# Side-chain swaps in a minibinder against a KaiC-like domain-containing protein

The target, a KaiC-like domain-containing protein: MSIKDTAQSIIKSINGGDTLTSISLSAENFHEDTVKLVSVLVGKKLGGIYVTTSRPSSHIRAELEEAGADLSDLYFVDLVSMTVGGNTSDARTLFIESPTMLESILLNITLLERRLKSKRRFVMFDSVNGLSIYSEPKVLREFINVLGNSMRIKEIYSMLMTVKEQTDEELSSALNLLSDKMIGE

The starting minibinder, 66 residues long: MKKNDKEKREMIEKLMEFAAEYMSPEDYEEVYEEFKKMSLEELKDLYEELKGLEKIFRRRFRKYRR

Backbone model:
Amino acid sequence: MSIKDTAQSIIKSINGGDTLTSISLSAENFHEDTVKLVSVLVGKKLGGIYVTTSRPSSHIRAELEEAGADLSDLYFVDLVSMTVGGNTSDARTLFIESPTMLESILLNITLLERRLKSKRRFVMFDSVNGLSIYSEPKVLREFINVLGNSMRIKEIYSMLMTVKEQTDEELSSALNLLSDKMIGE
Amino acid sequence: MKKNDKEKREMIEKLMEFAAEYMSPEDYEEVYEEFKKMSLEELKDLYEELKGLEKIFRRRFRKYRR
Repeated sequence: MSIKDTAQSIIKSINGGDTLTSISLSAENFHEDTVKLVSVLVGKKLGGIYVTTSRPSSHIRAELEEAGADLSDLYFVDLVSMTVGGNTSDARTLFIESPTMLESILLNITLLERRLKSKRRFVMFDSVNGLSIYSEPKVLREFINVLGNSMRIKEIYSMLMTVKEQTDEELSSALNLLSDKMIGE
Repeated sequence: MKKNDKEKREMIEKLMEFAAEYMSPEDYEEVYEEFKKMSLEELKDLYEELKGLEKIFRRRFRKYRR
């Protein structure tokens, strides 16, 4: 499945009323493809929150800007920069000290959600695999369930990004059970 | 200082005190400035939402914290 087809499937999912979707991408182009997906969403005037466990938000923001994306209604929850001593100065980003702080992730999403201007809104997790390193599978499953219910009430489209080659059967089964739709490989 | 301004300031302080346990000190100024832009009713609604989320986490996650 091409990234173009994946983007089209996401748009159909949003228009169809899905609120929690798992998206599987190959490791080879994962970061580039994720940036392309976000660029498509903001290009269609969605507002959103990018939760990153993979790369500093400053790097992601720079790549989106270089691609010409309009970031005026895009915010970040950054679980990386503080752990690696990176730059934590950005008005559109909230920083969390550890990816094990699942409560903090949802609380910070809730704070940022209040800033979004667009009626069509998304939250994207890059990536569930990053969270799974630090949390027991059953704890992570409960977090996703609470997140999904919270976002569903607010009508915010949630995207759970997964790296195909790094996703074991236990995680894949949990995502399939919890998600309204599975997209990609 | 008007009564609503005092009540709003107190609500912001209450929100900051609560949220500080869940956010980095680097975010305090940004979050405080955003709270100042909100109405008192929006601040009260946010506080109740955050307290509700904390209660859900404590109830649902205690069984798995060991």

The site centers on a nonpolar stretch of target helices formed by L106, L107, T110, L111, V139, F143 and V146. Charged target residues border it, including E103, E142, R114, R115 and K154. To one side, a target loop and strand running from D90 to F95 offer backbone groups for hydrogen bonding.

All structures and binding effects described here are computed, and none is measured. Each mutant is compared with its parent, the best design up to that point.

## E30T and F57D

Binder E30 rests against target A91 and forms a salt bridge with R115, while binder F57 lies among target E103, L106, F143 and V146. The double mutant comes out far behind in the prediction.

The binder shifts, leaving T30 grazing target L94 and R115 and D57 against V139. A carboxylate is probably a poor substitute for a ring on this largely nonpolar surface, although the effects of the swaps cannot be separated.

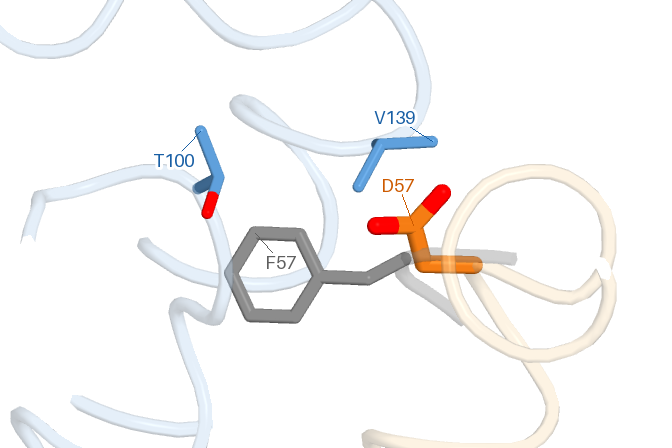
F57D near target T100 and V139, with the old binder laid onto the new pose, the old side chain gray, the new one orange and target residues blue. Dashes in these pictures mark polar contacts in a single prediction; a bond that most other predictions lack is treated as absent in the text.

## E30N and F61V

This mutant replaces binder E30, the partner of target R115, along with F61, which touches target V139, E142 and F143. The calculation favors it, and it becomes the parent.

N30 hydrogen-bonds to target R115 and the backbone of D90 and A91, while the smaller V61 keeps contact with E142. Binder S24 gains a hydrogen bond to the target F95 backbone, and binder V31 meets target L111. An amide can both donate and accept hydrogen bonds, which may suit the loop, but either swap could account for the gain.

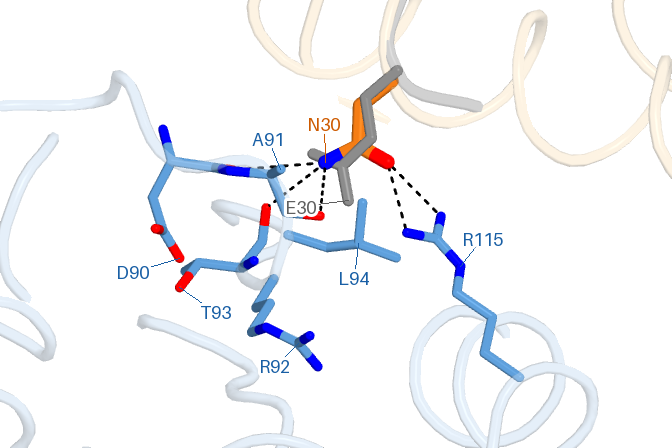
E30N beside target D90 through L94 and R115.

## F57H

In the new parent, binder F57 sits against target L102 and E103. Swapping it for histidine is predicted to weaken binding greatly.

H57 touches target T100 and hydrogen-bonds to E103 in a shifted pose, and binder Y22 loses its contact with target L107 and its backbone bond to S104. The smaller, more polar ring seems less able to anchor this helix.

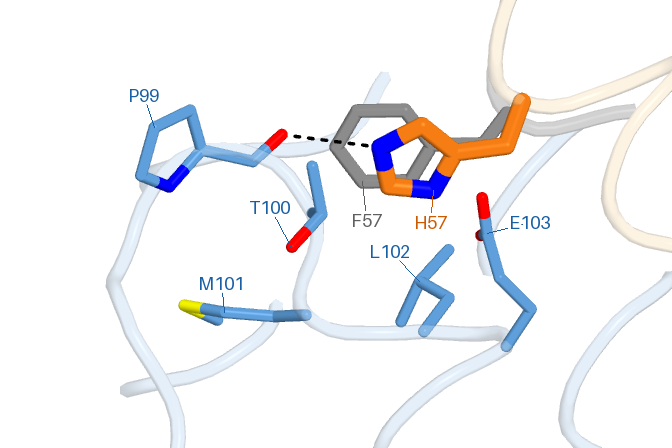
F57H with target P99 through E103, the old binder superimposed on the new pose.

## M38Y

Binder M38 lies in a loop and makes no lasting contact with the target. With tyrosine here, the mutant comes out ahead in the prediction, and the swap is carried forward.

Y38 lies against target R114, which binder D45 and E49 already engage. An aromatic ring offers a broad face to an arginine, and this added packing plausibly explains the gain. Elsewhere, binder Y22 reaches target M101 and binder R65 pairs with target E103, while binder S24 loses its bond to the strand.

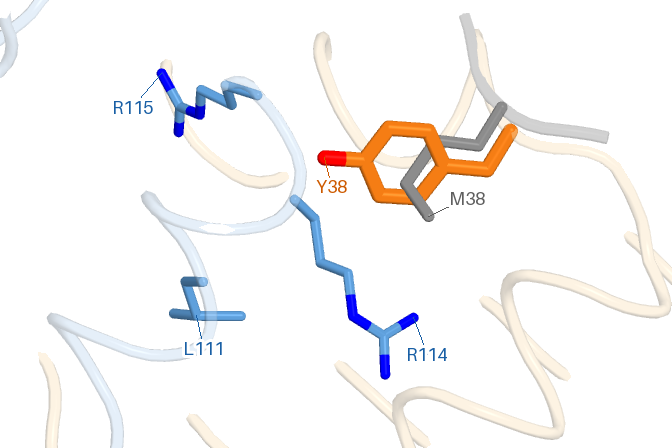
M38Y with target L111, R114 and R115.

## S24H and I56E

Binder S24 touches target M82, and binder I56 touches target V146. Swapping both leaves predicted binding about the same, so the parent stays.

H24 adds contact with target F95, whereas E56 only brushes V146. Either both positions are tolerant or a gain at one offsets a loss at the other.

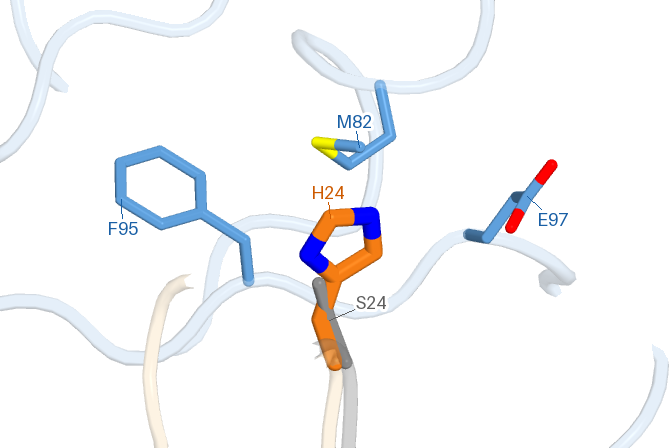
S24H in the double mutant, with target M82, F95 and E97.

## S24H alone

Here binder S24, next to target M82, changes while I56 is retained. The calculation again shows no clear preference.

H24 reaches target F95 as before, evidently to little effect. With no histidine benefit to mask a loss, the earlier I56E swap probably costs little.

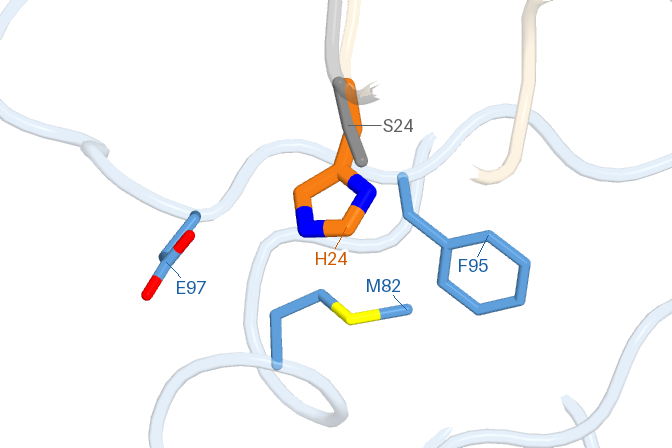
S24H alone, with target M82, F95 and E97.

## Y22D and L53M

Binder Y22 spreads over target M101, E103, S104 and L107, and its backbone hydrogen-bonds to S104 and N108. Binder L53 touches target T110. The mutant is strongly disfavored by the calculation.

The pose changes: D22 meets target I96 and pairs backbone to backbone with E97, M53 lies on L106 and V146, and binder N30 loses its bonds to the target backbone. Replacing the ring with a short, charged group is a likely cause, though L53M may contribute.

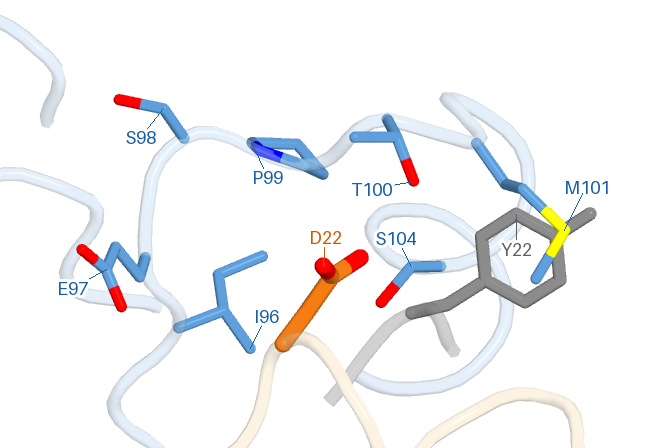
Y22D with target I96 through M101 and S104, the old binder laid onto the new pose.

## E42D

Binder E42 only grazes target R114. Shortening it to aspartate makes no appreciable difference to the prediction. D42 is just as marginal a partner for R114, as might be expected when charge is conserved at the edge of a site.

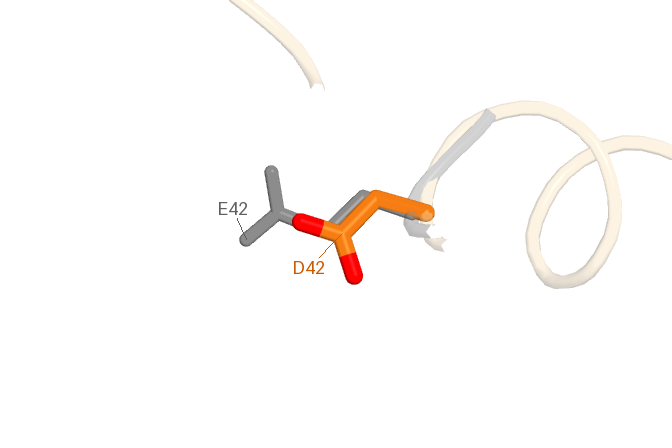
E42D, with no target residue near enough to be drawn.

## F57H in the Y38 parent

Binder F57 now nestles among target L102, E103, L106, E142, F143 and V146. Histidine in this setting falls far behind in the prediction.

H57 contacts target L102 and V139 and hydrogen-bonds to E103, but the binder moves. Binder Y22 loses its backbone bonds, and binder D27 releases the target F95 backbone. The phenyl ring thus appears to help hold distant contacts in place.

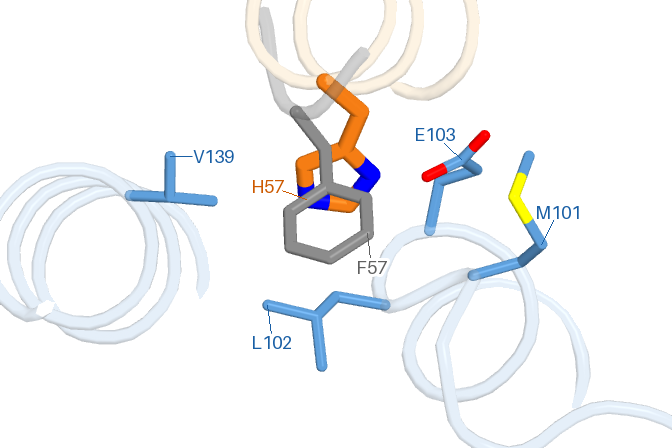
F57H with target M101, L102, E103 and V139, the old binder superimposed on the new pose.

## Y22F

This swap removes the hydroxyl from binder Y22, which covers target M101, E103, S104 and L107. Mutant and parent come out about level in the calculation.

F22 keeps the backbone bonds to target S104 and N108, stays on L107 and reaches L111. The hydroxyl appears dispensable as long as the ring remains.

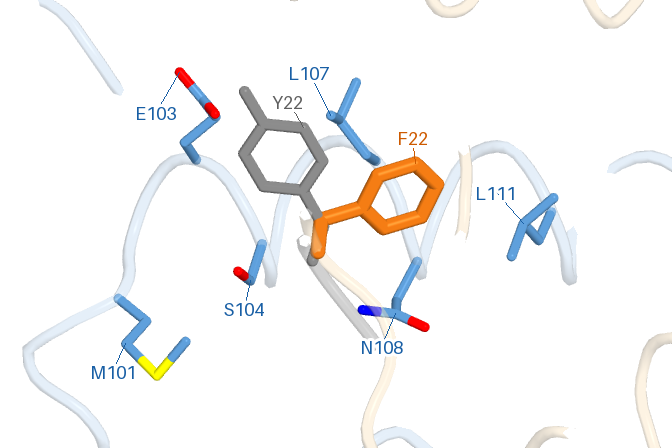
Y22F among target M101, E103, S104, L107, N108 and L111.

## F57H and R65F

Binder F57 occupies the patch around target L106, F143 and V146, and binder R65 forms a salt bridge with target E103. Together, the swaps are predicted to weaken binding.

This time H57 stays on the patch, while F65 finds no steady partner. The penalty is milder than for F57H alone, and the contacts do not show why the pose survives. Histidine probably remains too polar for this surface, and the lost salt bridge may also matter.

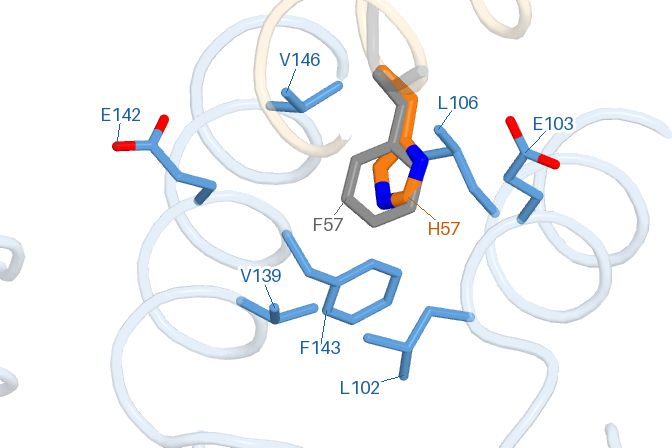
F57H among target residues including E103, L106, F143 and V146.

## E34T and E49M

Binder E34 rests on target R115. Binder E49 touches target T110 and forms salt bridges with R114 and K154, despite lying near the like-charged E113. The calculation heavily disfavors this mutant.

T34 meets target L111, M49 has no stable contact, and the binder shifts, breaking the backbone bonds from its Y22 to target S104 and N108. Loss of the acid between the target's basic residues is a plausible cause, but it is not isolated from E34T.

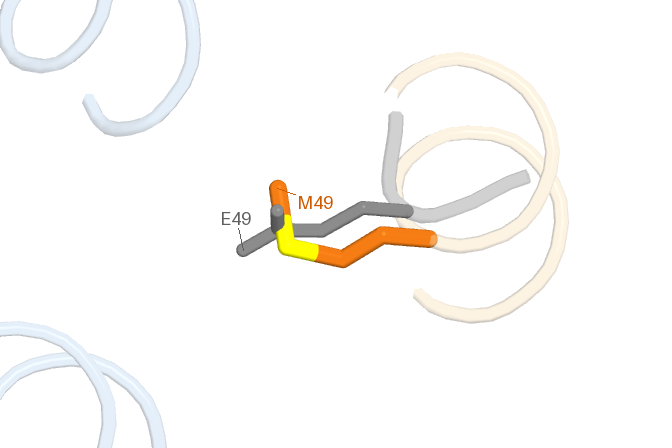
E49M with the old binder laid onto the new pose and no target residue near enough to be drawn.

## Y22F and R60K

Binder Y22 lies over target S104 and L107, and binder R60 forms a salt bridge with target E142. With both swapped, predicted binding is essentially unchanged.

F22 again preserves the backbone bonds. K60 touches target E142 and V146 without forming the salt bridge, which suggests that this ion pair is not essential.

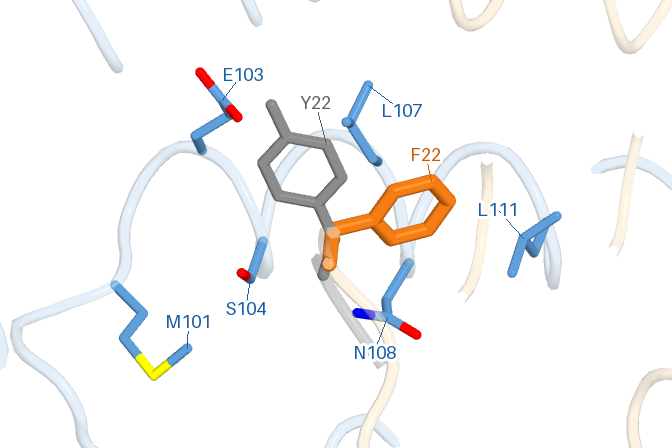
Y22F in the double mutant, near target S104, L107, N108 and L111.

## D27E

Binder D27 lies against target L94 and F95 and hydrogen-bonds to the F95 backbone. Lengthening it to glutamate is predicted to weaken binding sharply.

E27 keeps those contacts, but binder N30 loses its bonds to the backbone of target A91 and T93, and binder Y22 loses its bond to target S104. The extra methylene may fit only at the expense of neighboring hydrogen bonds, which demand precise spacing.

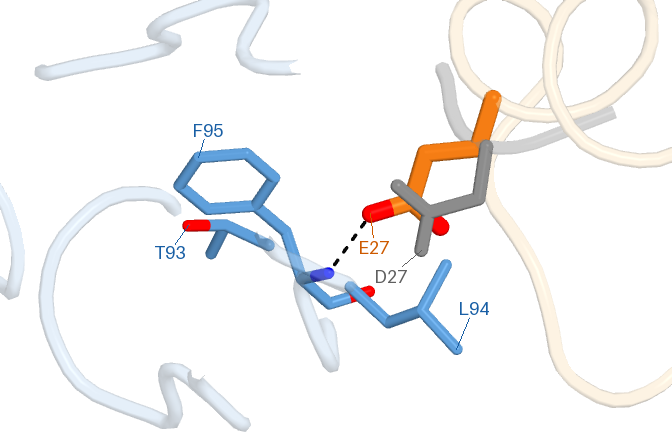
D27E against target T93, L94 and F95.

## M23L and E49D

Binder M23 has no steady target contact, while binder E49 touches target T110 and bridges R114 and K154. The mutant is neither favored nor disfavored by the calculation.

L23 brushes target N108 and L111. D49 gives up T110 but keeps the salt bridges. Set beside the mutant containing E49M, this suggests that charge matters more than length here.

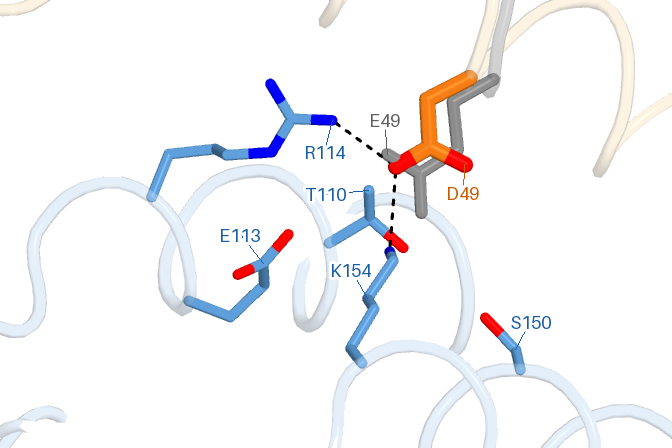
E49D with target T110, E113, R114, S150 and K154.

## D27P and R60Q

Binder D27 bonds to the target F95 backbone, and binder R60 pairs with target E142. These swaps put the mutant behind in the prediction.

P27 touches target L94 but has no side-chain group for hydrogen bonding, and Q60 moves to target V146. Binder N30 also loses its bond to target T93. Since the mutant containing R60K tolerates losing the salt bridge, proline is the likelier cause, though this remains an inference.

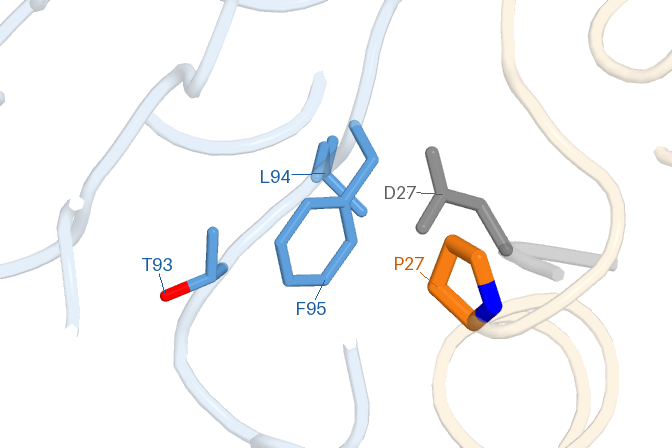
D27P beside target T93, L94 and F95.

## E54Q

Binder E54 makes no persistent contact with the target. Turning its acid into an amide leaves the prediction about where it was.

Q54 touches and hydrogen-bonds to target E103, and binder R58 pairs with the same residue. Binder Y22 meanwhile loses contact with target M101 and E103, so gains and losses may cancel.

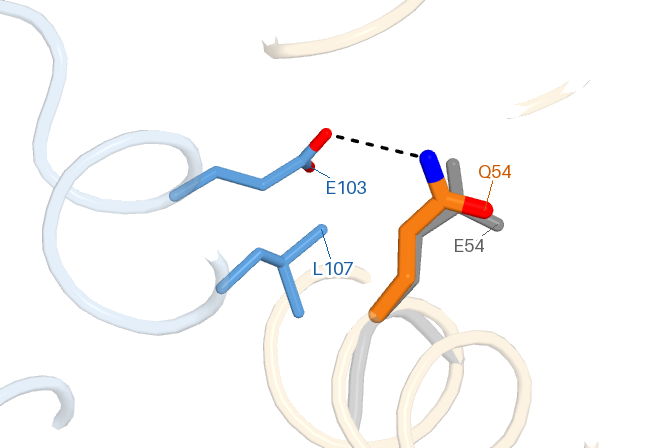
E54Q with target E103 and L107.

## E26D

Binder E26 lightly touches target M82 and T88. The aspartate mutant is on a par with the parent in the calculation and is not kept.

D26 settles against target T88 and hydrogen-bonds to it. A bond at the rim may do little more than replace one to water.

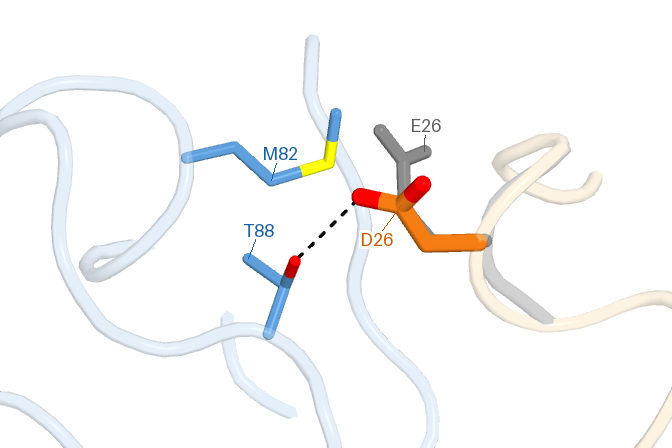
E26D near target M82 and T88.

## The design carrying E30N, M38Y and F61V

The best design overall is the parent established by M38Y: MKKNDKEKREMIEKLMEFAAEYMSPEDYENVYEEFKKYSLEELKDLYEELKGLEKIFRRRVRKYRR

It comes out far ahead of the starting binder in the prediction, and its interface is modelled with confidence.

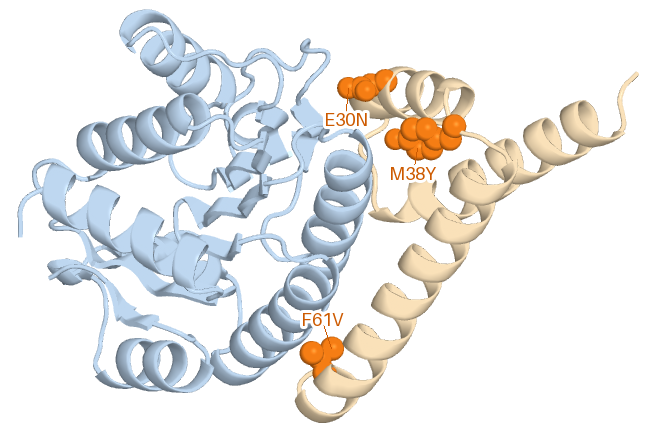
The final complex, with the target pale blue, the binder pale orange and the side chains of N30, Y38 and V61 as orange spheres.

## What this target wants from a binder

The predictions favor aromatic rings on the target's helical face: phenylalanine at binder position 57, against target L106, F143 and V146, and tyrosine or phenylalanine at 22, over target S104 and L107. Around target R114 and K154, they favor tyrosine at 38 and an acid of either length at 49.

Along the target's loop and strand, short polar side chains that bond to backbone fare best in the calculation. These are aspartate at 27 and asparagine at 30, although the latter's benefit is seen only together with valine at 61. Added contacts from binder positions 24, 26 and 54 bring no clear predicted gain.

The predictions argue most directly against histidine at 57 and glutamate at 27. On the less certain evidence of paired swaps, they also argue against aspartate at 22 or 57, proline at 27 and removal of the charge at 49.